Researcher: The target is a tetratricopeptide repeat group 5 domain-containing protein from Hydrogenophaga sp., with this sequence: MKDELDVALTRLRQDGQEKSEHIFSSLIATYPDQRDHVLRKRSLVFAEMELFDEAVQDRQAIIDGGQQKVGDFYFAGEYALQAGDYIAARRYFDRVIEIASTGGDPYYLDSSSLLAALASYQLHEDKRCREYLNQIDDNTEVLWLKGFDRVTKQMMTEALDRDKSSS

The starting design is a 75-residue minibinder: MILRFTFRARDGTLADVSVRKLGEGRYFIVAIHEGETYTFPSIRHLHMWLAAALEPSPKQESEFARKFERYDRAN

Here is the predicted structure of the unmutated complex.
């Protein structure tokens, strides 16, 4: 299966989604227990190609199949943010926050809160942005995002303060 | 000079990363994980693979970023 997946991913990079989609469908039909793994790998290649909407769709397909892993929500949110869909991004990050707050896996909690703050800032919802920022450690950061590069709590706080002063 | 860094994946496995600066903004980047060798055209591509495939802790990502910044500036 690994070699077949590598060939499929190479075909996607070379020929695009439309010409490679049937290869992934056949792969999943042959190895149905590997469906989520295949979709996670394909979503990564879509993100490398800066096809962020397609990357989100693959993560959402995993979630629709019943998987509730925080990583799938987090990366769907990260890709949605890079696609400019700030409403969807925040919904995904809120799901990560909700899982952590109800006793679930807290792995991406601070990162999700920081990026939900960024999404709220882009939506001009300054109060909600500050609410997210107040929930995280001061040294929280997310790195190497397309279009944002480096996001920190300090940078977001400074942006909010500048906007308030300019008003 | 070669920057070396070992990431611990969320599943506990190790990924050994090597970065050699070839020029301004140009790097030779290799990762070895579970006996497989991966190369990347940029630090962003390395990060994307690390983050999505291995899920190392955000603290490790930050530590690597600071070591890379020092390495890049010094070379």
């Amino acid at each position: 299966m690994k070699d077949e997946l590598d060939v499929a991913l190479t075909r996607l990079r070379q020929d695009g989604q439309e010409k490679s989609e049937h290869i992934f469908s056949s792969l999943i039909a042959t190895y149905p227990d590997q469906r989520d793994h295949v979709l996670r790998k394909r979503s990564l290649v879509f993100a490398e190609m800066e096809l962020f909407d397609e990357a989100v769709q693959d993560r959402q397909a995993i979630i629709d199949g019943g998987q509730q892993k925080v990583g799938d929500f987090y990366f769907a949110g990260e890709y949605a943010l890079q696609a400019g869909d700030y409403i969807a991004a925040r919904r995904y990050f809120d799901r990560v926050i909700e899982i952590a707050s109800t006793g679930g896996d807290p792995y991406y909690l601070d990162s999700s809160s920081l990026l939900a703050a960024l999404a709220s800032y882009q939506l001009h919802e300054d109060k909600r942005c500050r609410e997210y920022l107040n929930q995280i450690d001061d040294n929280t950061e997310v790195l190497w995002l397309k279009g944002f590069d480096r996001v920190t709590k300090q940078m977001m706080t400074e942006a909010l303060d500048r906007d308030k002063s300019s008003s | 000079m070669i920057l070396r860094f070992t990431f611990r994946a969320r599943d506990g496995t190790l990924a050994d990363v090597s970065v050699r600066k070839l020029g301004e903004g140009r790097y030779f980047i290799v990762a070895i994980h579970e006996g497989e060798t991966y190369t990347f055209p940029s630090i962003r591509h390395l990060h994307m693979w690390l983050a999505a495939a291995l899920e190392p802790s955000p603290k490790q990502e930050s530590e690597f970023a600071r070591k890379f910044e020092r390495y890049d500036r010094a070379n």

How does it sit?

Modeller: Its first helix lies against target L44, A47, E48, F75 and W144. The following loop meets target Y107 and Y108, the second helix reaches E141, W144 and R150, and binder R10 pairs with target D105. Every structure and change in binding here is computed rather than measured.

Researcher: Binder M48, in the first helix, rests against target L44, A47 and E48. Is M48->L predicted to outperform the start?

Modeller: No, it is on par, so the start remains the working design. Leucine covers the same residues, suggesting that either hydrophobic side chain suits this patch.

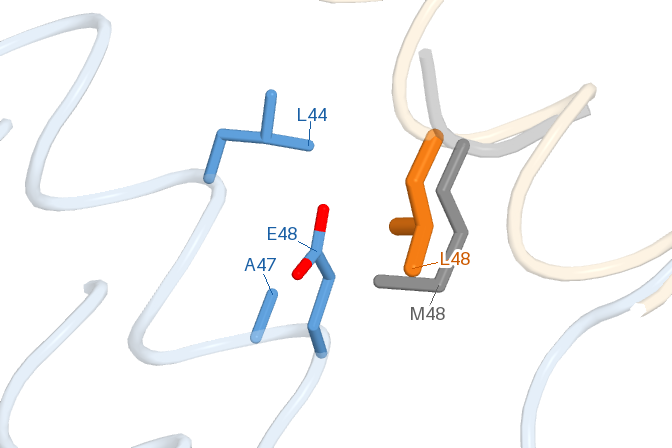
M48->L beside target L44, A47 and E48, with the old side chain gray, the new one orange and target residues blue. Only one of the repeated predictions is pictured each time, with dashes for its possible hydrogen bonds; the discussion ignores those that don't recur across predictions.

Researcher: In the same helix, R44 grazes target residues including E50, W144 and K146, and A53 grazes target K41. Do R44->L and A53->G together improve predicted affinity?

Modeller: No, it drops sharply, and the binder cannot be placed reliably. Losing a charge near target E50 could matter, as could glycine loosening the helix, but this design cannot separate them.

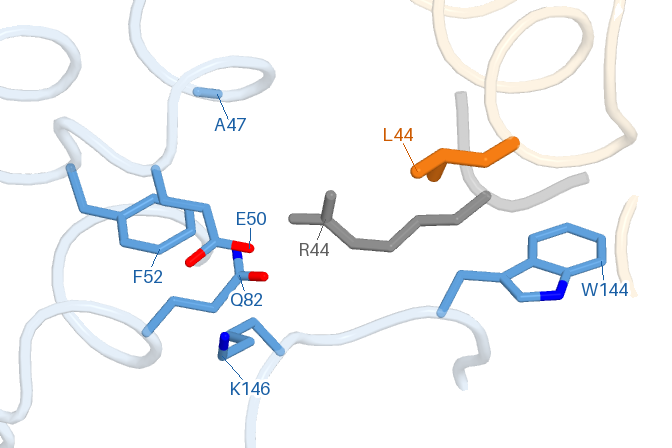
R44->L with target A47, E50, F52, Q82, W144 and K146.

Researcher: Loop residue E55 lies against target F75 and Y108, hydrogen-bonding to Y108 and, through its backbone, to Y107. Would E55->Y be expected to bind better or worse?

Modeller: Far worse, with no dependable binding arrangement. A bulky ring probably cannot fit where glutamate accepts its hydrogen bond.

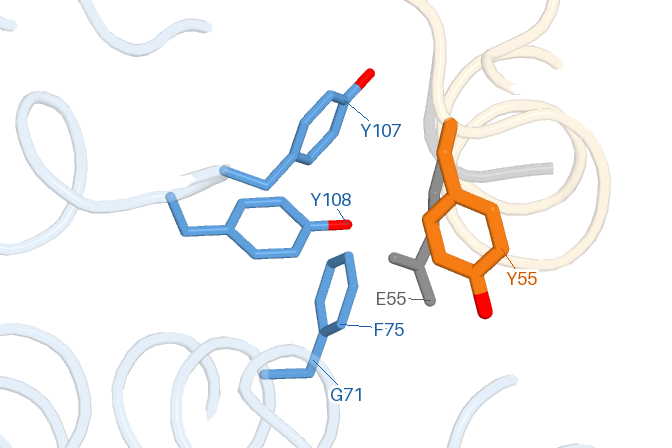
E55->Y with target G71, F75, Y107 and Y108.

Researcher: I43, in the first helix, leans on target W144. How do you rate I43->H?

Modeller: Harmful, by the prediction. Histidine still meets W144, but binder H47 loses its hydrogen bond to the target L143 backbone, F64 leaves W144, and E55 stops packing against Y108. A polar ring may be a poorer partner for tryptophan than isoleucine is.

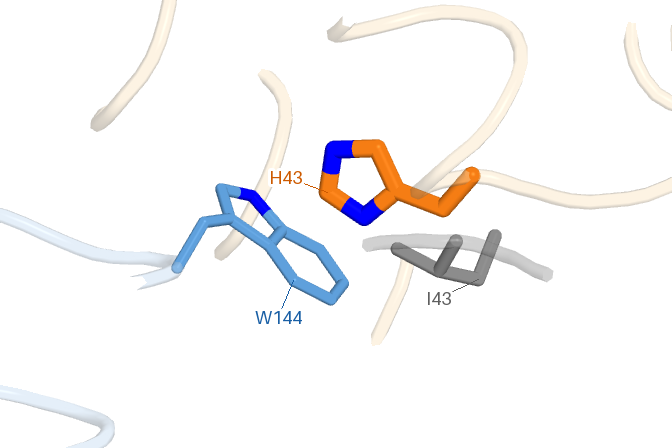
I43->H next to target W144.

Researcher: E36, in the fourth strand, brushes target K2, and P58, in the second helix, brushes target S111. Does combining E36->D and P58->L beat the working design in the model?

Modeller: No, it underperforms badly, and its placement is uncertain. Proline may shape the start of that helix, though either substitution could be responsible.

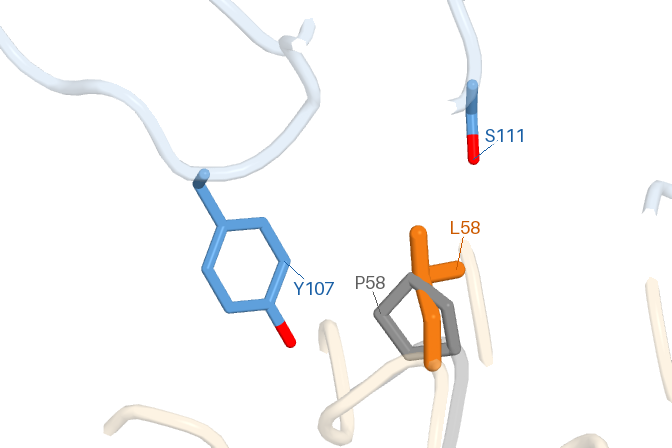
P58->L near target Y107 and S111.

Researcher: R8 and D16, in the first and second strands, have no lasting contact with the target. Do R8->K and D16->E raise the computed affinity?

Modeller: Yes, it improves, and this becomes the working design. Both keep their charge and stay off the interface, while binder R44 now lies against target K146. The contacts don't explain the gain, and neither substitution can be credited alone.

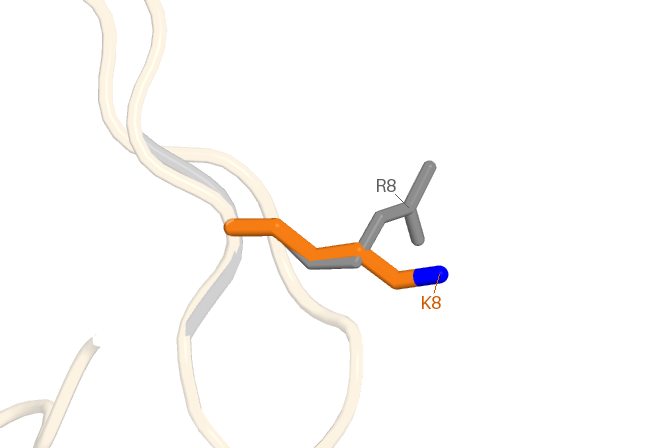
R8->K, with no target residue near enough to be drawn.

Researcher: R66, in the second helix, forms a salt bridge with target E141 but also sits near the positive R150. Is predicted binding better or worse with R66->A?

Modeller: Worse. Alanine makes no steady contact, and binder R44 leaves target K146, although binder E69 pairs with R150. The attraction to E141 seems to have outweighed the repulsion.

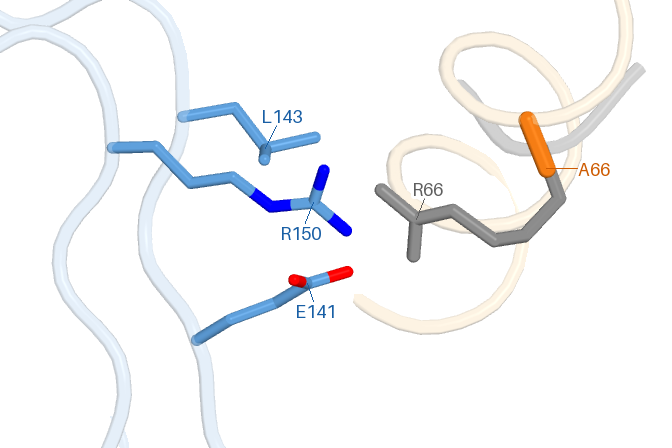
R66->A with target E141, L143 and R150.

Researcher: In the working design, R44 has a salt bridge to target E50 and rests on K146. How does R44->L rate by itself?

Modeller: Most likely harmful to modelled binding. Leucine settles against target W144, but that apparently cannot repay the lost charge pair. The drop is smaller than when A53->G accompanied it, though the background also differs.

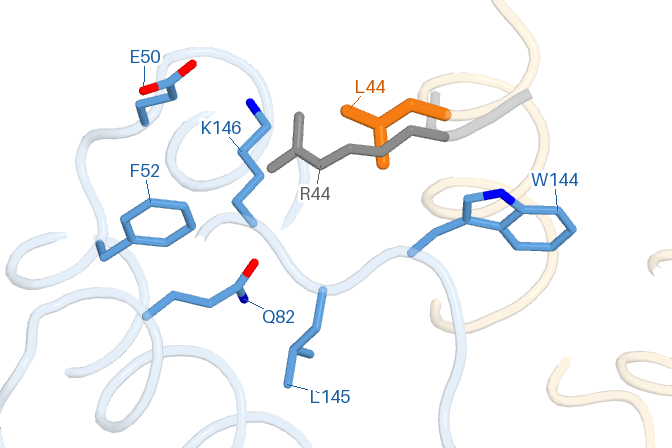
R44->L with target E50, F52, Q82, W144, L145 and K146.

Researcher: P58 only skims target Y107 and S111. Is it correct that P58->V outperforms the working design in the prediction?

Modeller: No, it falls far behind and has no reliable position on the target. Both designs lacking this proline fare very poorly, suggesting that its rigid backbone helps orient the loop and second helix.

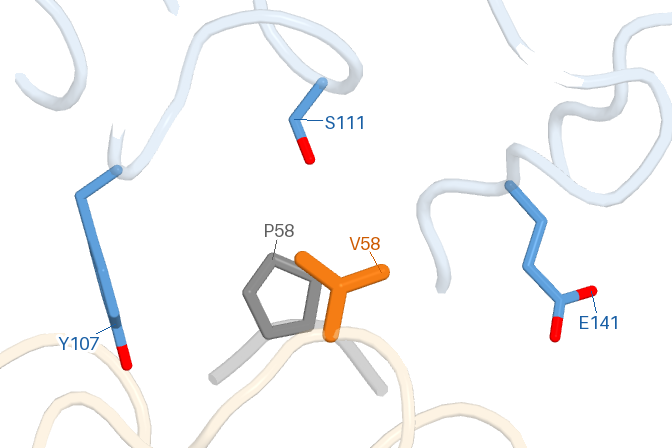
P58->V with target Y107, S111 and E141.

Researcher: S62, in the second helix, hydrogen-bonds to target E141. Does S62->N improve the expected affinity?

Modeller: No, it drops steeply, leaving the complex ill-defined. Asparagine can also donate hydrogen bonds, so the likely trouble is its larger size or different geometry.

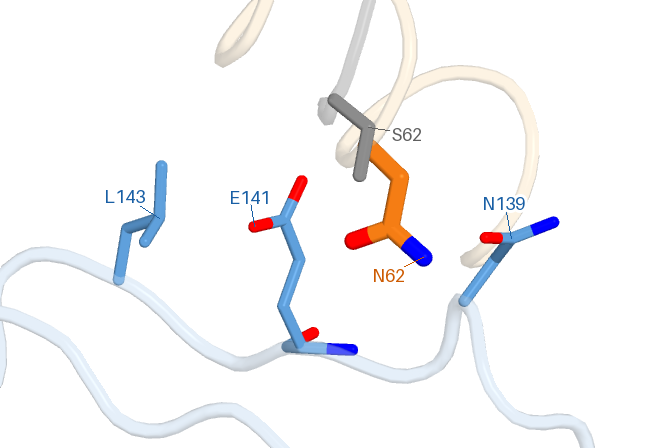
S62->N with target N139, E141 and L143.

Researcher: Its neighbour E61 makes slight contact with target L143 and W144. Would E61->L bind better or worse in the model?

Modeller: Better, so it is carried forward. Leucine only grazes L143, but binder F68 now meets W144 and S62 sits closer against E141, while R44 leaves target K146 and A52 leaves target L44. Removing a charge beside a hydrophobic patch may help, and leucine favors helices.

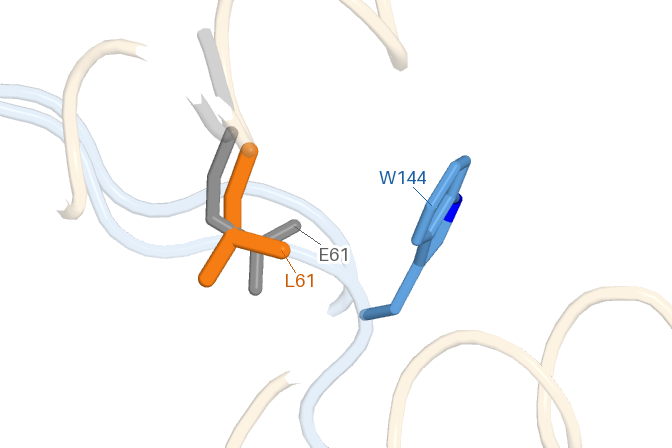
E61->L near target W144.

Researcher: H45, in the first helix, rests against target E48. What is your rating of H45->V?

Modeller: Neutral, as computed, and the working design keeps histidine. Valine touches E48 too, and binder W49 gains contact with target L44. The imidazole ring appears dispensable.

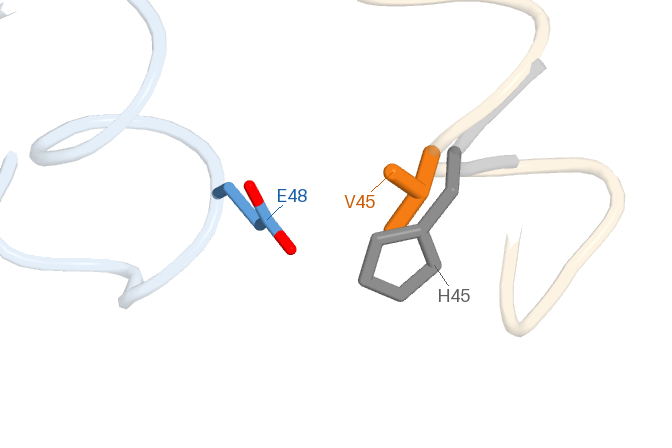
H45->V beside target E48.

Researcher: P56, in the loop, lightly touches target Y107. Is P56->V predicted to outperform the working design?

Modeller: Yes, and it joins the working design. Valine's contact with Y107 is just as light. Binder R44 gains packing on target W144 and H47 on L143, while F64, A65 and F68 leave W144. A freer loop may let the helices reseat, but the contacts give no clear explanation.

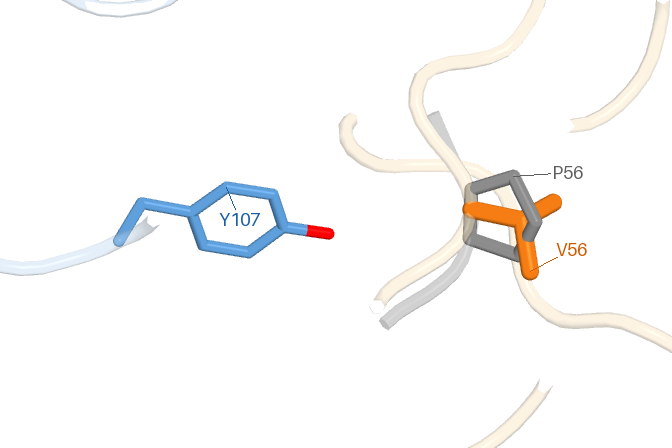
P56->V beside target Y107.

Researcher: E36 now has no steady target contact, while E55 packs against target Y108 and hydrogen-bonds to both Y107 and Y108. Do E36->D and E55->K improve modelled affinity?

Modeller: No, it falls a long way. D36 brushes target K2. K55 keeps the backbone bond to Y107 but loses its hold on Y108, and binder H47 no longer packs against target L143. Since E55->Y also fares very poorly, losing the glutamate is the likelier cause, though E36->D is never tested alone.

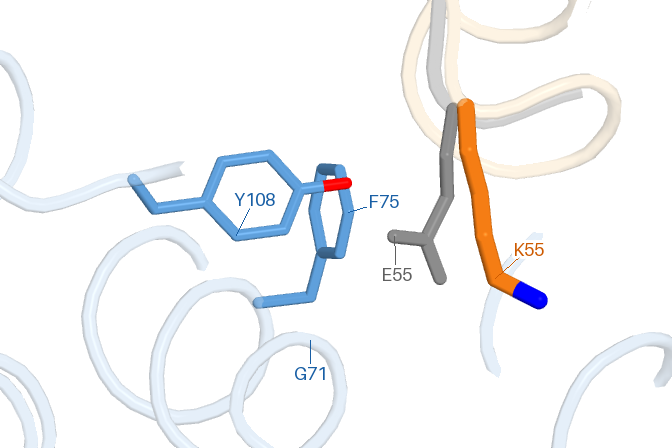
E55->K with target G71, F75 and Y108.

Researcher: A52, in the first helix, sits against target F75. Is A52->N expected to bind better or worse?

Modeller: Worse, so alanine stays. Asparagine keeps F75, reaches target L44 and hydrogen-bonds to Y79. Burying a polar amide among hydrophobic residues may cost more than that bond returns.

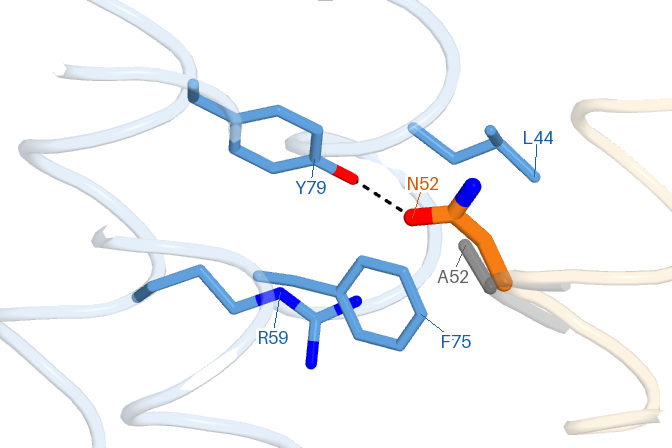
A52->N with target L44, R59, F75 and Y79.

Researcher: Which design is best overall?

Modeller: The one carrying R8->K, D16->E, P56->V and E61->L. It is predicted to bind far better than the start, with a confidently modelled interface. Its sequence is: MILRFTFKARDGTLAEVSVRKLGEGRYFIVAIHEGETYTFPSIRHLHMWLAAALEVSPKQLSEFARKFERYDRAN

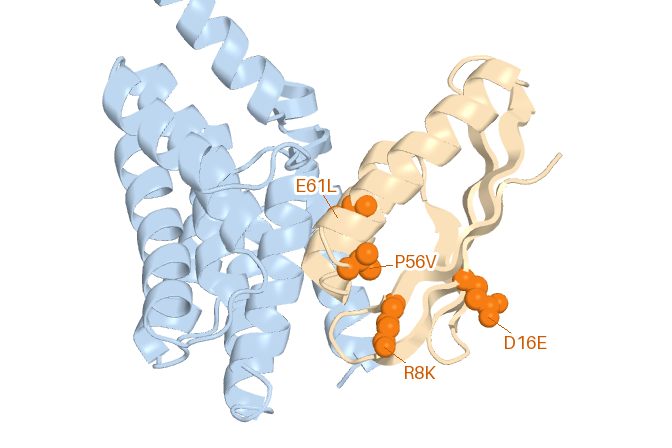
The final complex, with the target pale blue, the binder pale orange and side chains that differ from the start as orange spheres.

Researcher: What does this target want from a binder?

Modeller: The predictions favor a largely hydrophobic first helix, with I43 and H47 against target W144, methionine or leucine at 48 against target L44 and A47, and alanines at 51 and 52 against F75. Position 45 accepts histidine or valine.

Around that core, they favor specific polar pairs: binder R10 with target D105, R44 with E50, E55 with Y108 and a small S62 with E141, plus loop backbone bonds to Y107. R10, H47 and A51 are never varied, so their roles rest on contacts alone. Keeping P58 and R66 is also favored, although R66's salt bridge is absent from the final model.

The predicted gains come from the margins and beyond: valine at 56, leucine at 61, and K8 together with E16. The predictions argue against polar replacements at 43 and 52, a larger residue at 62, and giving up R44, E55 or P58.